Engineer: The target is hypoxanthine phosphoribosyltransferase from an unclassified Lactobacillus, possibly just one domain of it. Its sequence is: MNSDIDKILFNKEEISKKTQKLANQIDCDYGDEEIVTVGILRGALFFMADLLRILNVKLLTDVMVVSSYDESDIVSSGKVIIQKDVSIDIRNRDVLIVEDIVDTGLTLYHVKQHLLDNGAKSVKICTLLDKPTNRKVEITSDYNGFIIPNNFVVGYGLGYANRYRNLDYIGILKPEVYQSKENES

The starting design is a 66-residue minibinder: MPDYTDAELLDAVYAFFAEYRGKGVEEVRASLAKHLPRSAEDMREQLANLVNIKNILPPDDPAFRR

Predicted structure:
Amino acid sequence: MNSDIDKILFNKEEISKKTQKLANQIDCDYGDEEIVTVGILRGALFFMADLLRILNVKLLTDVMVVSSYDESDIVSSGKVIIQKDVSIDIRNRDVLIVEDIVDTGLTLYHVKQHLLDNGAKSVKICTLLDKPTNRKVEITSDYNGFIIPNNFVVGYGLGYANRYRNLDYIGILKPEVYQSKENES
Amino acid sequence: MPDYTDAELLDAVYAFFAEYRGKGVEEVRASLAKHLPRSAEDMREQLANLVNIKNILPPDDPAFRR
Repeated sequence: MNSDIDKILFNKEEISKKTQKLANQIDCDYGDEEIVTVGILRGALFFMADLLRILNVKLLTDVMVVSSYDESDIVSSGKVIIQKDVSIDIRNRDVLIVEDIVDTGLTLYHVKQHLLDNGAKSVKICTLLDKPTNRKVEITSDYNGFIIPNNFVVGYGLGYANRYRNLDYIGILKPEVYQSKENES
Repeated sequence: MPDYTDAELLDAVYAFFAEYRGKGVEEVRASLAKHLPRSAEDMREQLANLVNIKNILPPDDPAFRR
């Protein structure tokens, strides 16, 4: 266990088992159809890689990089900025968004609408983690991994200051890791 | 995975999600069903995970402070 981690919420085996369940559900729903999977980087990097490698459905693979607010504005505006859009032509395609966590739902709401506006035939959402009570918009994950409390988590693609994303588990940071940094800022 | 009672599952929901406190089992189930698209078994598994988290990370843990 990384020395900065207070507690492990989900270990590698638990994540793998859940990912297999999600893959089975996706395979069942899509059958022989070809879909475009779109990972929302950076957080979805590890989850998407593991999910896609066990899926049996026919896949095209793409990614997006999205910011939740304008960098020139200190106060969060709730605005979504697409820094890197899909490269694959999604017109008349079934699209599956792969995301690490849904919290407020703002990113997923805007990305889903963006993909539909650009001609996607359908857009569904797969998330590994869900904080169900923090929604600011009406959005539902069609394939939902774990419901979790409103705690801050790291690992398996989830980062704090871009650290810890490479942990093969999901855990809670020790308070001194984030409280000390806030005090020094 | 332990076979938790409905009371234990709901206690975990109330512990972590204050907005559900005082709501009946059907109202909580309906609200969470938006996040559990497959089956009652999937819902129980999700709520069992919350019980497990509650045993590891009680609600008064600093990690739940905003």

What is the site like?

Analyst: It centres on a strand and loops, with the target's F146, I147, I148, P149 and P132 offering nonpolar surface, and its helical K18 and K21 offering positive charge. Every structure and effect here comes from computational prediction, with nothing measured.

Engineer: Does a binder with S to D at position 31, R to A at 38 and F to Y at 64 outperform the start?

Analyst: No, it is predicted to underperform badly. The binder's R38 lies against the target's Q25 and Y143 and pairs with its D29, while S31 and F64 make no lasting contact. The mutant cannot be placed reliably, and no single substitution can be blamed.

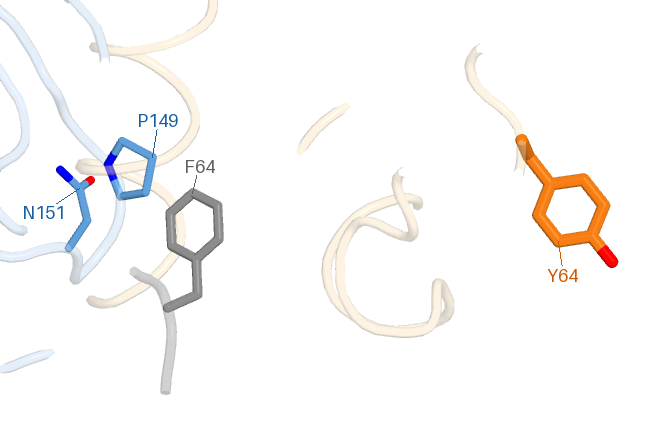
F to Y at position 64, overlaid on the earlier pose, with the old side chain gray, the new one orange and target P149 and N151 blue. Each close-up shows one of several predicted models, with close polar atoms joined by dashes; only those that persist from model to model count as bonds in the text.

Engineer: After F to Y at position 16, does it bind more or less avidly?

Analyst: Less avidly, by prediction. F16, in the binder's first helix, rests on the target's P149. Tyrosine's hydroxyl may suit that nonpolar contact poorly, though the mutant's pose is uncertain.

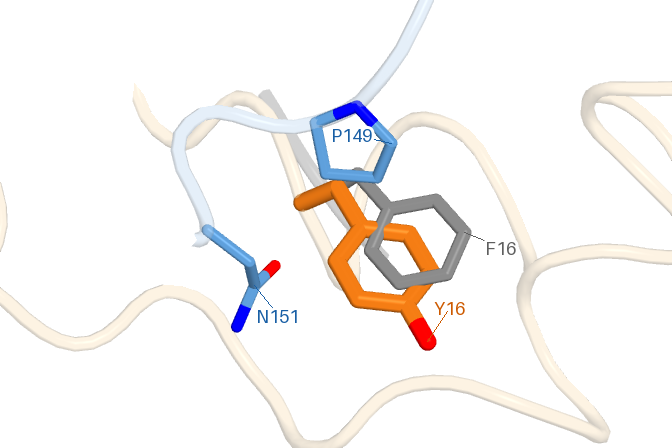
F to Y at position 16, with target P149 and N151.

Engineer: How should L to E at position 57, P to L at 62 and F to L at 64 rank together?

Analyst: Far below the running best in predicted binding. Of these binder loop residues, only L57 has a steady partner, the target's I172. A charge there could be costly, but the substitutions come together and no dependable pose emerges.

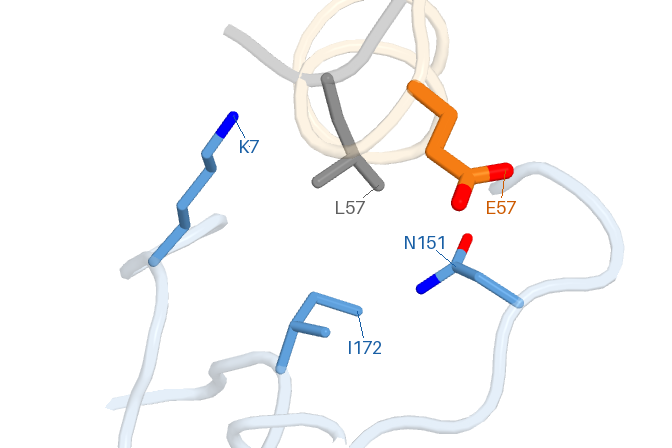
L to E at position 57, overlaid on the earlier pose, with target K7, N151 and I172.

Engineer: So if I introduce L to V at position 50, does binding go down?

Analyst: Yes, predicted binding drops sharply. L50, in the binder's third helix, sits against the target's I147 and I148. Valine is shorter and less suited to helices, which may be why the mutant finds no clear placement.

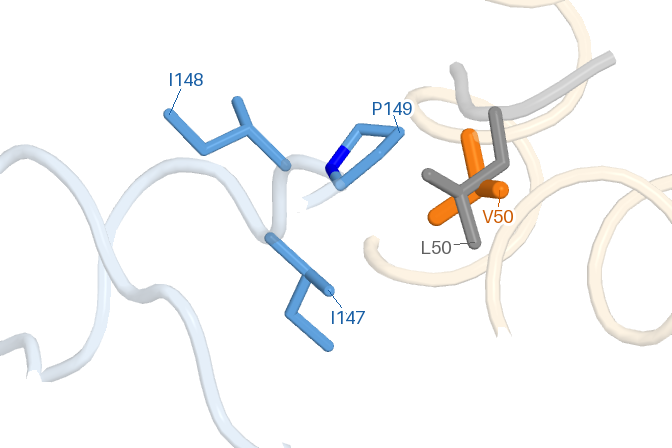
L to V at position 50, with target I147, I148 and P149.

Engineer: Does I to V at position 56 outperform the running best?

Analyst: No, it is expected to underperform. I56, in the same binder helix, only grazes the target's K7 and I8, and the mutant's pose is unresolved. Such light contact hardly explains the loss.

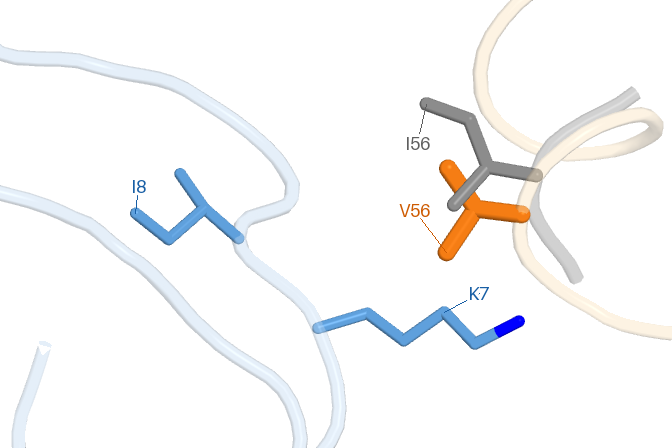
I to V at position 56, with target K7 and I8.

Engineer: After F to L at position 16, is binding more or less avid?

Analyst: More avid, the prediction suggests, so this becomes the running best. Leucine keeps the contact with the target's P149, while the binder's F17 leaves the target's I147. A smaller nonpolar side chain may fit the proline more comfortably.

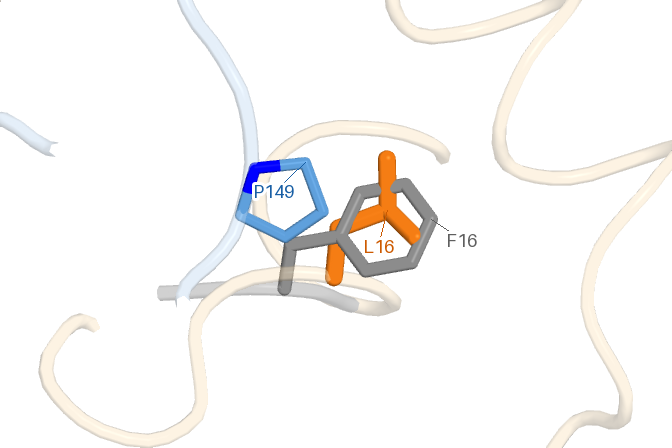
F to L at position 16, with target P149.

Engineer: Where does L to I at position 36 rank?

Analyst: About level with the running best in modelled binding, so it is not kept. Both isomers reach from a binder loop to the target's I147, apparently doing the same job.

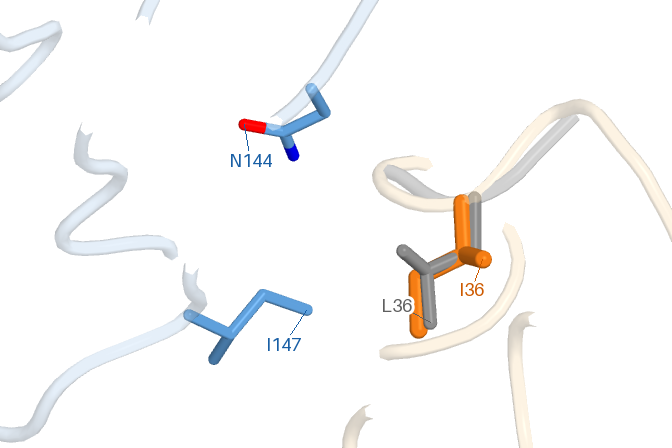
L to I at position 36, with target N144 and I147.

Engineer: If I introduce R to L at position 38, does binding go down?

Analyst: Yes, it is predicted to drop. Arginine touches the target's Q25 and forms a salt bridge with its D29, whereas leucine holds neither. The binder's L16 also yields target P149 to binder Y20, and contacts around target T133 rearrange. In this background, those losses seem to go uncompensated.

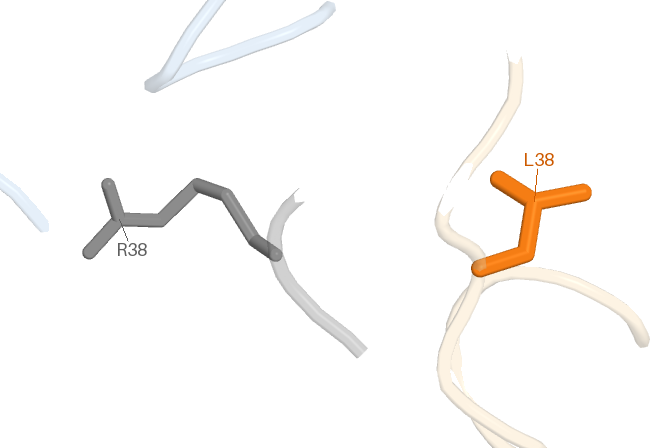
R to L at position 38, with the old binder overlaid on the new pose and no target residue near enough to draw.

Engineer: Does L to R at position 57 outperform the running best?

Analyst: No, it underperforms by a wide computed margin, with no trustworthy pose. The binder's L57 nestles against the target's L9 and I172, a nonpolar patch that probably accommodates charge poorly. That also fits the earlier glutamate mutant.

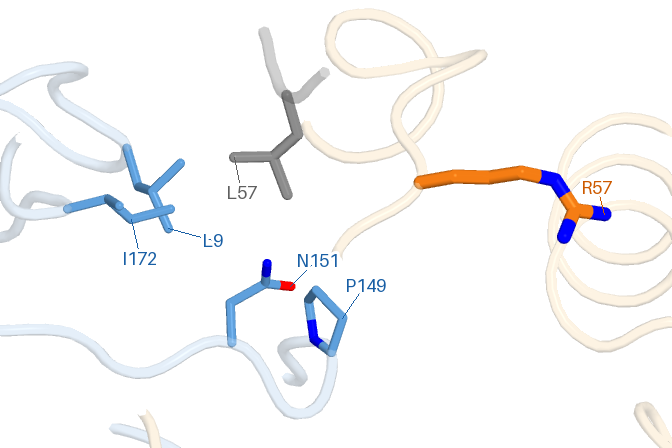
L to R at position 57, overlaid on the earlier pose, with target L9, P149, N151 and I172.

Engineer: After L to I at position 36, R to L at 38 and M to F at 43, does it bind more or less avidly?

Analyst: More avidly, as modelled, and all three carry forward. The binder's I36 now meets the target's D130 and N144 as well as I147, which binder L38 brushes after losing the salt bridge. Position 43, in the third helix, has no steady contact before or after. The binder's L32 gains target P132 and I147, and its H35 trades hydrogen bonds with target R135 and N144 for a backbone pairing with S141. Alone, the first substitution is neutral and the second harmful, so the gain presumably needs F43, by itself or in combination.

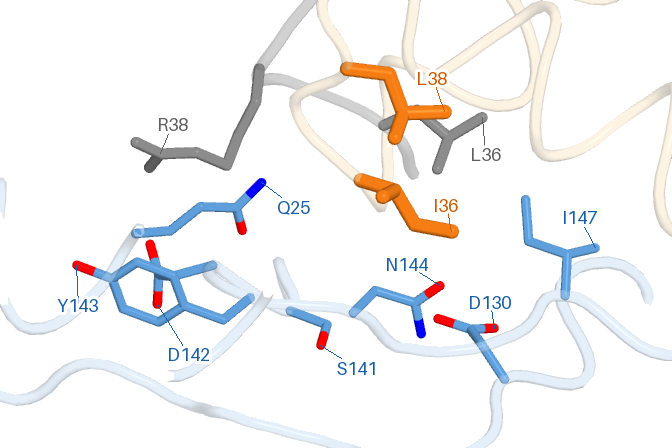
L to I at position 36 and R to L at 38, with target residues including Q25, D130, N144 and I147.

Engineer: How should E to N at position 19, L to M at 32 and E to Q at 45 rank?

Analyst: Far below the running best, by prediction. In the binder, loop residue 19 now only skims target T133, second-helix residue 32 keeps target I147 but loses P132, and third-helix residue 45 loses its salt bridge to target K21. New contacts from binder L57 and F64 to target N151 apparently cannot compensate. Any of the three could be responsible.

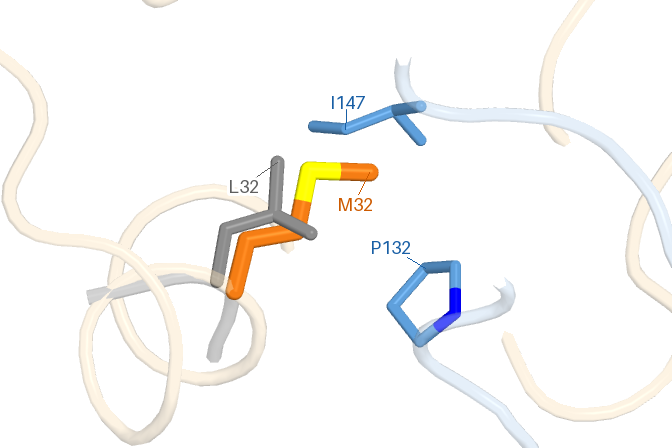
L to M at position 32, with target P132 and I147.

Engineer: So with L to V at position 16, does binding go down?

Analyst: Yes, computed binding falls. Valine still touches the target's P149, but target I147 gains the binder's F17 and loses its L50. Perhaps valine is too short to preserve the surrounding fit, leaving leucine a useful size between it and the aromatics.

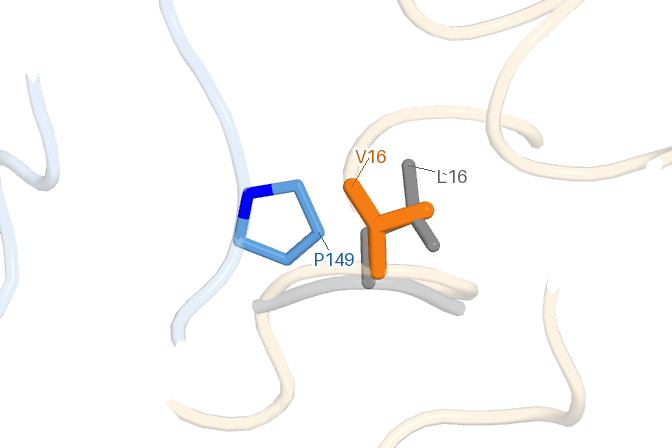
L to V at position 16, with target P149.

Engineer: Does I to D at position 53 outperform the running best?

Analyst: No, it is predicted to fall far short. I53, in the binder's third helix, contacts the target's L9, F10 and P149. Burying a carboxylate among them would probably be expensive, and the mutant has no reliable placement.

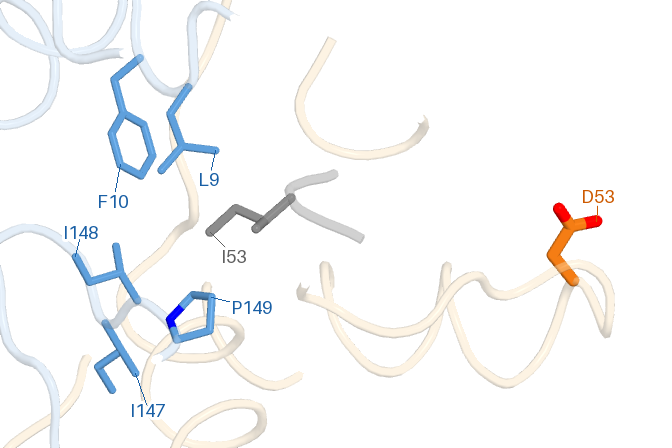
I to D at position 53, overlaid on the earlier pose, with target L9, F10, I147, I148 and P149.

Engineer: After L to M at the binder's position 9, is binding more or less avid?

Analyst: More avid in the prediction, and the substitution stays. Neither side chain at this first-helix position steadily touches the target. A hydrogen bond appears between binder D61 and target N151, so the effect may be indirect, but the contacts do not show how.

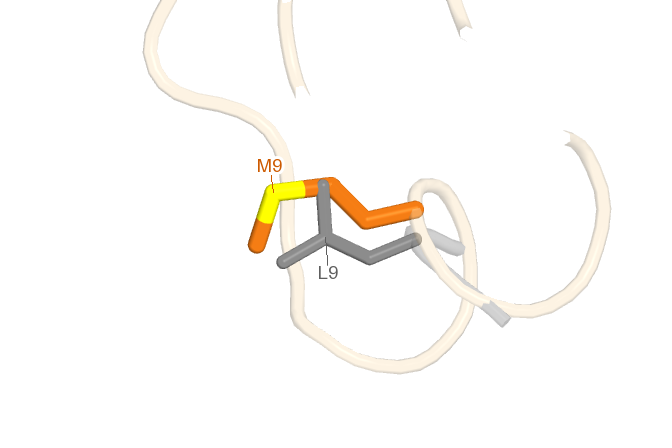
L to M at position 9, with no target residue near enough to draw.

Engineer: Where does E to V at position 45 rank?

Analyst: Far below the running best in expected binding. Glutamate bridges the target's K18 and K21, while valine merely brushes K18. The pose moves, and the binder's D61 loses its bond to target N151. The charge pairing likely helps hold the binder in position.

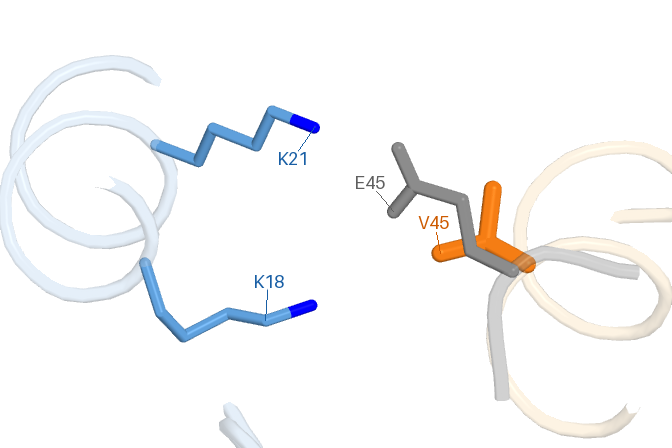
E to V at position 45, with target K18 and K21.

Engineer: Which design is best overall?

Analyst: The one with L to M at position 9, F to L at 16, L to I at 36, R to L at 38 and M to F at 43. Its interface is confidently modelled, and its predicted binding is far better than the start's: MPDYTDAEMLDAVYALFAEYRGKGVEEVRASLAKHIPLSAEDFREQLANLVNIKNILPPDDPAFRR

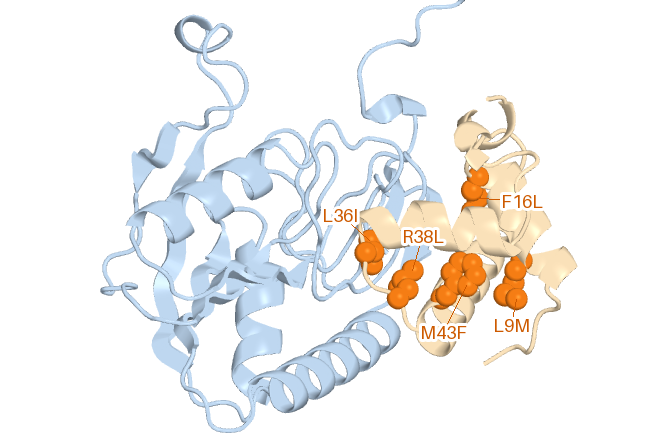
The final complex, with the target pale blue, the binder pale orange and side chains that differ from the start as orange spheres.

Engineer: What does this target want from a binder?

Analyst: The predictions favor well-fitted aliphatic side chains on its nonpolar surface: binder L16 on target P149, L50 on target I147, and I53 on target F10 and P149. They also favor leucine at binder position 57 and isoleucine at 56, while 36 accepts either in the single comparison.

Among polar contacts, they favor the binder's E45 facing the target's K18 and K21. The binder's Q46 also hydrogen-bonds to the backbone of target G145 and I147, though no mutant tests it.

They disfavor charge at binder positions 53 and 57, aromatics at 16, and valine at 16, 45, 50 or 56. Giving up the binder's R38 salt bridge is favored only alongside the substitutions at 36 and 43, so judge that position together with its neighbours.